Client: The target is an HU family DNA-binding protein from Acidithiobacillus.

Target sequence: MTTITKAAFVTDLAETHNMKRQNAQEAVNAVVATLTQTRIDGHGIKLPGLGTLPLKERAGRTGRNPATGESLEIPAKRTVQFKVTSDLQQKIPQLE

Starting minibinder: GHGGSDSDARKAEVIYIKATSILLLILIDDLEKMGVASKEEAKRIKKIANKIIKLADNFLAKNQ

A model of the two together, with the target as the first chain:
């Protein structure tokens, strides 16, 4: 088992808690939708013990065309990154 | 986790890390579908999450 899908996670959740798969699906969807909206609202998300999805939004800014000297607008750009915590890296050696 | 043995505490921690990494996979896939994350960003983050899951699986296999 090298990669787990949303479907497999939902199935495991349902079996572990003796709930209908549809209810487990809705719960997972609600959590993901809430986190997605939190990110869209411009907040970082911290997943304790694992890492963070930091707020990484580059605001629009004025740049310069070096050939002409003209100002030009660089539009706002969102980037999505995930940063693993140093705590996780320390815990990995202890798992041996 | 359940208050079993000390090995249960270690396994619970690794299982939490694995479960949280799976949640990250689901989240980033959703962000990609909504246009919040680019295809490239989503691939990069999914590789990180999958690497952590593989390390967690390796630990759980060693410490059965």
């Amino acid at each position: 088992m090298t990669t787990i899908t949303k479907a497999a996670f939902v199935t495991d959740l349902a079996e572990t808690h003796n709930m209908k798969r549809q209810n487990a699906q809705e719960a997972v969807n609600a959590v993901v939708a809430t986190l997605t909206q939190t990110r869209i609202d411009g907040h970082g998300i911290k997943l304790p013990g694992l890492g963070t999805l930091p707020l990484k939004e580059r605001a629009g800014r004025t740049g310069r065309n070096p050939a002409t000297g003209e100002s030009l607008e660089i539009p706002a750009k969102r980037t999505v990154q995930f940063k693993v915590t140093s705590d996780l890296q320390q815990k990995i050696p202890q798992l041996e | 986790g359940h208050g079993g043995s000390d090995s249960d505490a270690r396994k619970a921690e690794v299982i939490y890390i694995k479960a949280t990494s799976i949640l990250l996979l689901i989240l980033i896939d959703d962000l990609e579908k909504m246009g919040v994350a680019s295809k490239e960003e989503a691939k990069r983050i999914k590789k990180i999450a999958n690497k952590i899951i593989k390390l967690a699986d390796n630990f759980l296999a060693k410490n059965q």

Consultant: Every structure and binding outcome here is a computed prediction rather than a measurement.

Client: Binder T20, in helix 1, rests against target L47 and L50. What does T20S do?

Consultant: By the model, the mutant is about as likely to bind, so the starting design remains the parent. Serine lacks threonine's methyl group, but the predicted placement is too uncertain to show what it touches.

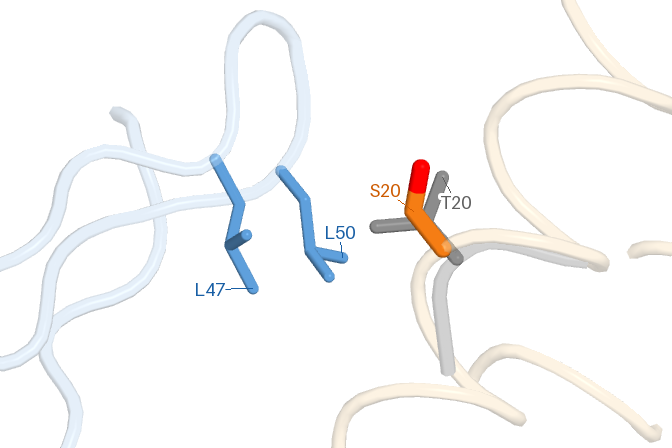
T20S beside target L47 and L50, with the old side chain gray, the new one orange and target residues blue. Each close-up shows one of several predicted models, with close polar atoms joined by dashes; the text counts only contacts that most of the models share.

Client: In helix 2, F59 touches target L95. What about F59Y?

Consultant: The predicted chance of binding hardly moves, and the parent stays. Tyrosine still meets L95, so its hydroxyl seems to add little.

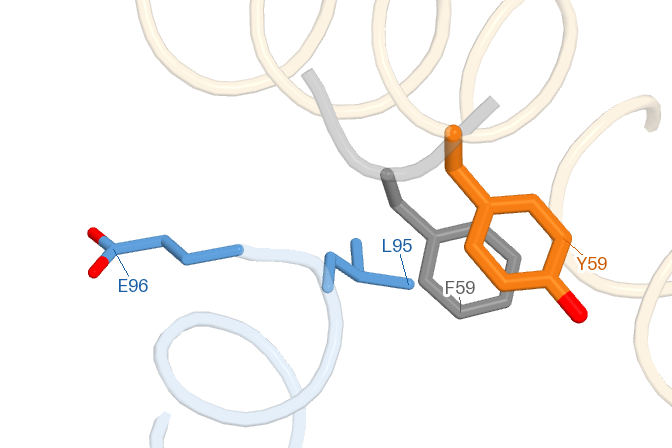
F59Y with target L95 and E96.

Client: Y16 lies against target P48 and hydrogen-bonds to its backbone. How does Y16K fare?

Consultant: It is no more or less likely to bind, by the model, and is not kept. Without a reliable pose, I cannot say whether lysine replaces those contacts.

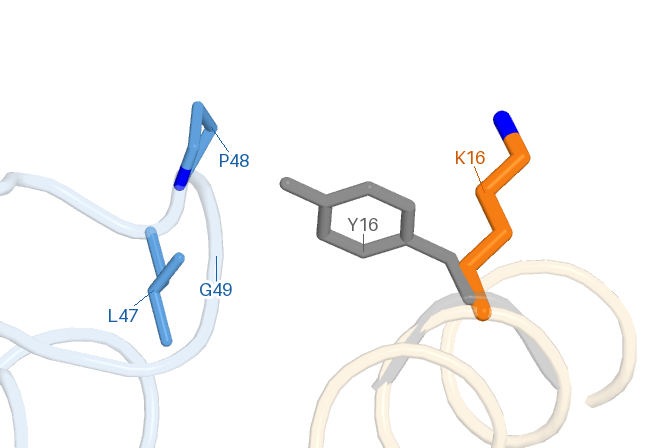
Y16K near target L47, P48 and G49.

Client: I26 sits among target K6, F9 and V32. What happens with I26F?

Consultant: This mutant is more likely to bind, by the model, and becomes the parent. Phenylalanine keeps those neighbors and also reaches target T5 and V28. The larger ring probably fills this mostly nonpolar patch better.

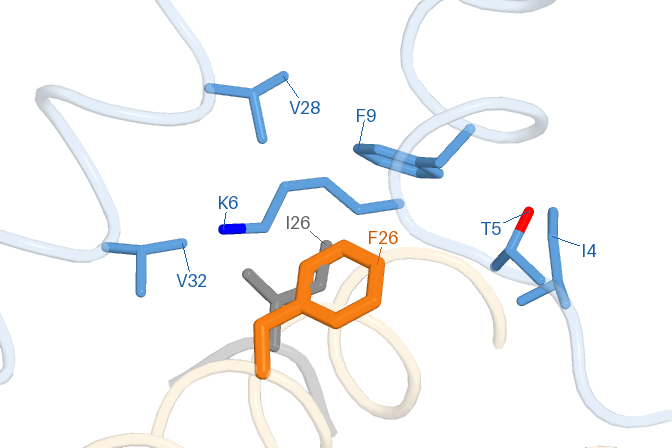
I26F among target T5, K6, F9, V28 and V32.

Client: A19 only grazes target F9. And A19E?

Consultant: The model makes binding more likely, so E19 is carried forward. Glutamate lies along target F9, L13 and H17 and hydrogen-bonds to H17. Its methylene groups plausibly cover the hydrophobic surface while its carboxylate finds a polar partner.

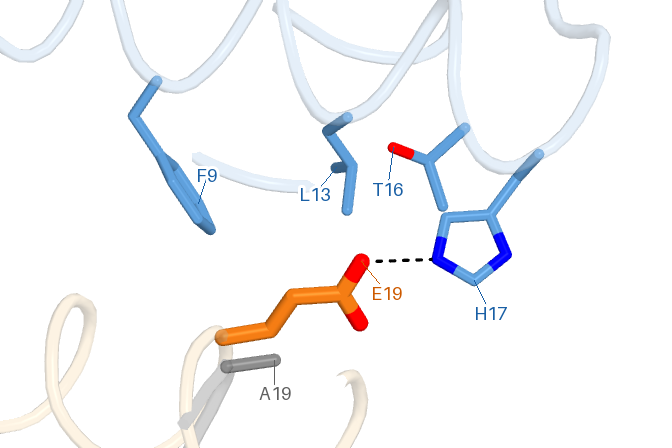
A19E facing target F9, L13, T16 and H17.

Client: I45, in helix 2, nestles against target V80, Q81 and F82. What does I45G give?

Consultant: A mutant far less likely to bind, by the model, so I45 stays. Glycine makes no lasting target contact, and binder E41 loses its hydrogen bond to the V80 backbone. Isoleucine probably anchors the helix to this strand, and glycine may also loosen the helix itself.

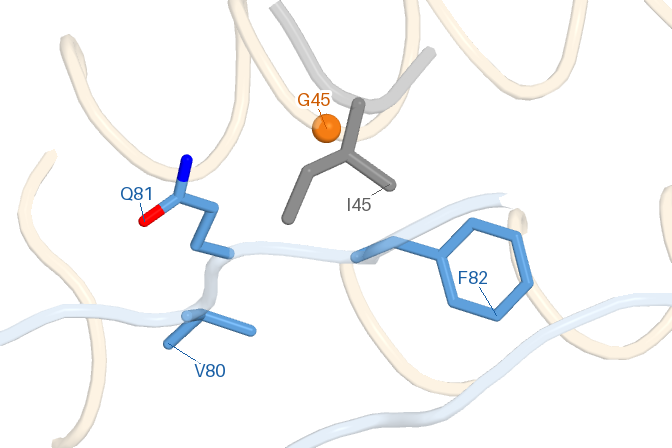
I45G beside target V80, Q81 and F82.

Client: N50 touches M1 at the target's N-terminus. How about N50S?

Consultant: Modelled binding is about as likely as before, and the parent is unchanged. Serine just brushes target T2, suggesting that the M1 contact matters little.

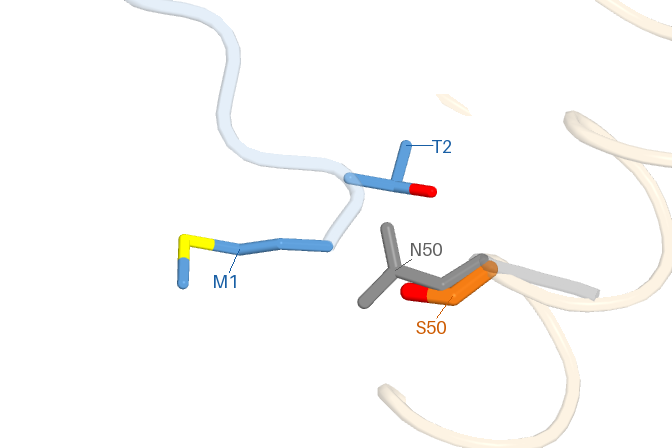
N50S with target M1 and T2.

Client: Binder K46 has no consistent target contact, while F59 meets target L95. What if K46R and F59Y come together?

Consultant: The model finds the pair about as likely to bind as the parent, and neither is kept. Neither new residue holds a target contact, so the packing at position 59 may be dispensable in this parent.

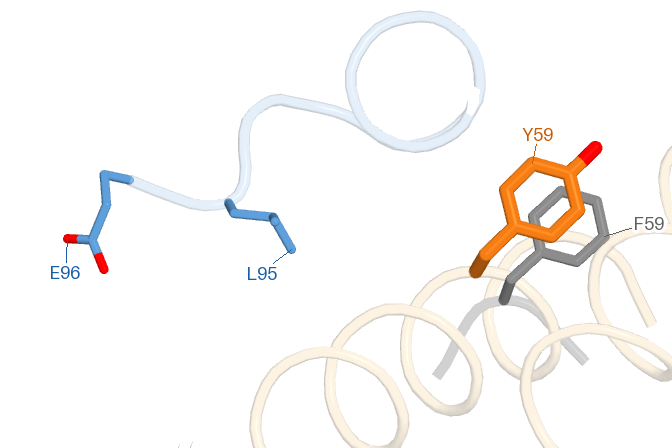
F59Y near target L95 and E96.

Client: S21 skims target L50, and L27 presses against target L35 and T36. What do S21D and L27R do?

Consultant: Together they make binding far less likely in the prediction, and both are dropped. No trustworthy pose emerges. Burying charges against this hydrophobic surface is probably costly, though either mutation could be responsible.

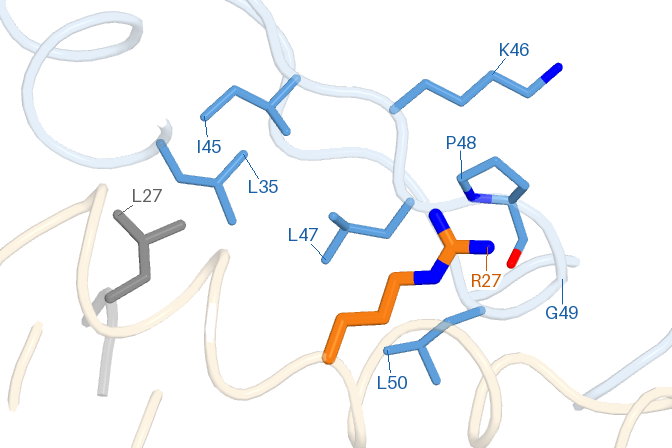
L27R, overlaid on the parent's pose, with target L35, I45, L47 and L50.

Client: In the parent, D30 hydrogen-bonds to target T36. Does D30E change anything?

Consultant: It is less likely to bind, by the model, so D30 remains. Glutamate loses the bond and only grazes target V32 and T36. The charge is the same, so the extra length probably misplaces the carboxylate.

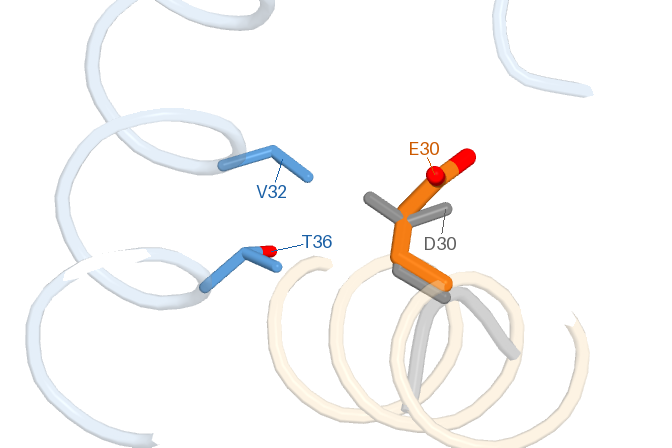
D30E beside target V32 and T36.

Client: K18 has no regular target partner, and M34 leans on target I40. What about K18R with M34E?

Consultant: By the model, this mutant is more likely to bind, and it becomes the parent. R18 lightly touches target I4 and D12, E34 still meets I40, and binder I52 picks up target I92. These modest changes do not clearly explain the gain, and neither mutation can be credited alone.

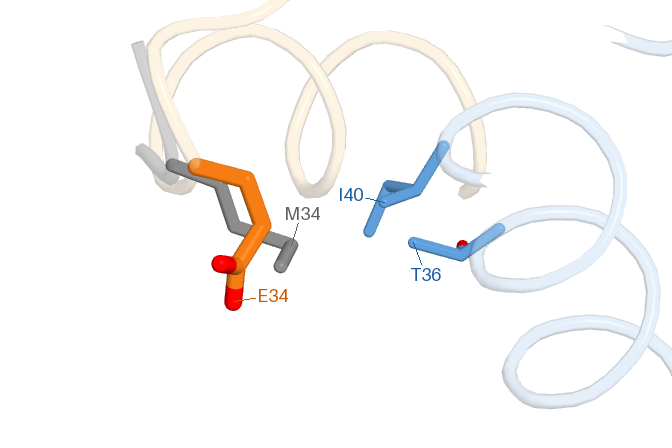
M34E with target T36 and I40.

Client: E19 contacts target F9, L13 and H17, with a hydrogen bond to H17. What does reverting it, E19A, do?

Consultant: Binding becomes far less likely, by the model, and E19 is retained. Alanine reaches only F9, which supports the idea that the contacts with L13 and H17 matter.

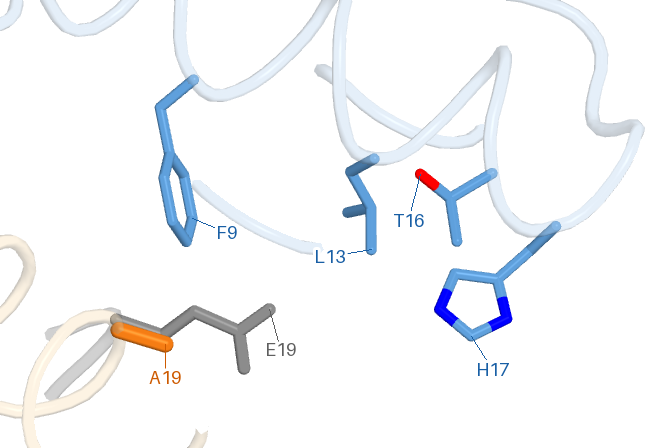
E19A facing target F9, L13, T16 and H17.

Client: R10 sits near the similarly charged target K91, and F26 contacts target T5, K6, F9, V28 and V32. How do R10S and F26Y fare?

Consultant: The pair is predicted to be less likely to bind and is set aside. S10 has no stable target contact. Y26 hydrogen-bonds to the backbone of T5 and K6 but loses V28. Removing a repulsion ought to help, so the hydroxyl may fit poorly, but the two effects are not separated.

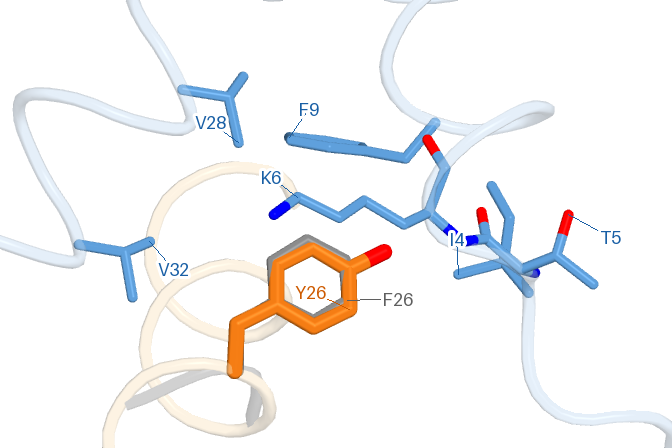
F26Y among target T5, K6, F9, V28 and V32.

Client: I15 brushes target T16, while E19 spans target F9, L13 and H17. And I15M with E19V?

Consultant: That mutant is far less likely to bind, by the model, so the parent stands. M15 holds no target contact, and V19 touches only F9. The resemblance to E19A suggests that valine also lacks the needed reach and polar tip, although I15M may contribute.

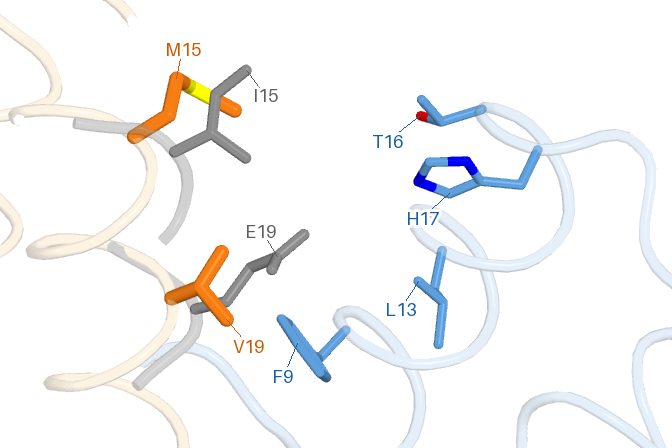
E19V and I15M with target F9, L13, T16 and H17.

Client: R18, within helix 1, makes glancing contact with target I4 and D12. What does R18P do?

Consultant: The modelled likelihood of binding falls sharply, and R18 stays. The mutant cannot be placed reliably. Proline lacks a backbone NH and probably distorts the helix that carries much of the interface.

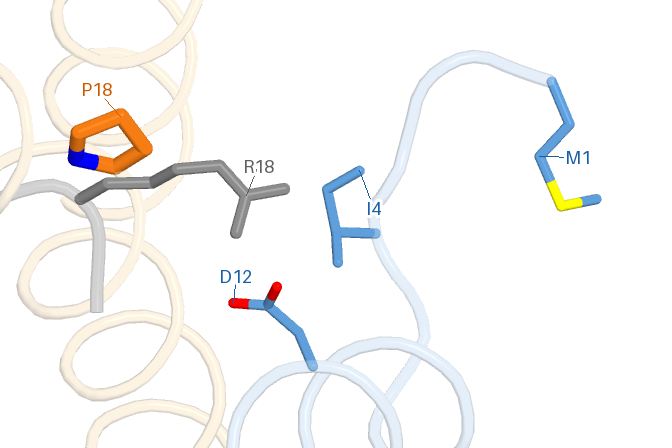
R18P near target M1, I4 and D12.

Client: K33 has no persistent target contact, and L55 lies against target L95. What about K33E with L55A?

Consultant: They make the design more likely to bind, by the model, and both are kept. E33 still has no partner, and A55 still touches L95. Binder E13 forms a salt bridge with target K91, binder F59 meets L95, and binder K62 hydrogen-bonds to the backbone of target E96. Alanine may let helix 2 settle against the target's C-terminus, but the charge reversal could also contribute.

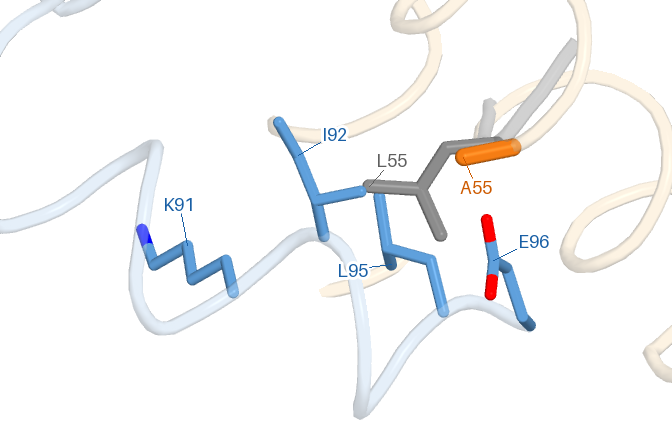
L55A with target K91, I92, L95 and E96.

Client: Which design comes out best overall?

Consultant: That last mutant, which is far more likely to bind than the start, by the model, and has a confidently predicted interface. It carries K18R, A19E, I26F, K33E, M34E and L55A.

Final sequence: GHGGSDSDARKAEVIYIRETSILLLFLIDDLEEEGVASKEEAKRIKKIANKIIKAADNFLAKNQ

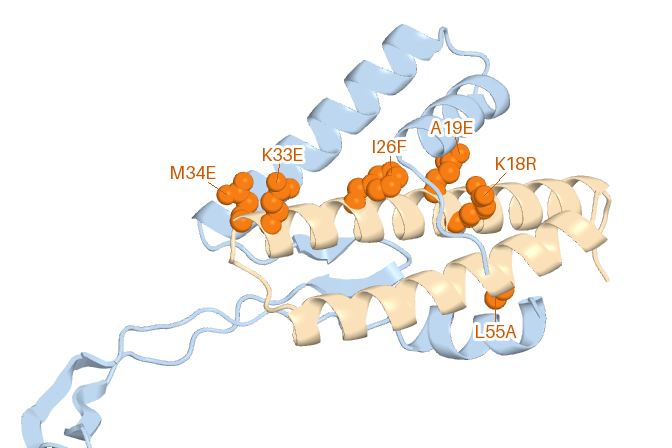
The final complex, with the target pale blue, the binder pale orange and side chains that differ from the start as orange spheres.

Client: What does this target want from a binder?

Consultant: The predictions favor a hydrophobic face edged with polar groups of suitable length. The clearest preferences on the binder are phenylalanine at 26 against target F9 and V32, glutamate at 19 reaching target L13 and H17, aspartate at 30 bonding to target T36, and a substantial nonpolar residue such as isoleucine at 45 against target V80 to F82. Binder I17, I22, L23, L24, L27, L31 and I52 add nonpolar packing, though none is tested alone. R18 with E34, and E33 with A55, are supported only as pairs, while positions 16, 20, 46, 50 and 59 seem indifferent to the mutations tried.

The predictions argue against short nonpolar residues at 19, a longer acid at 30, glycine at 45 and proline within helix 1. They also disfavor charges at 21 and 27 together, and possibly a hydroxyl on the ring at 26.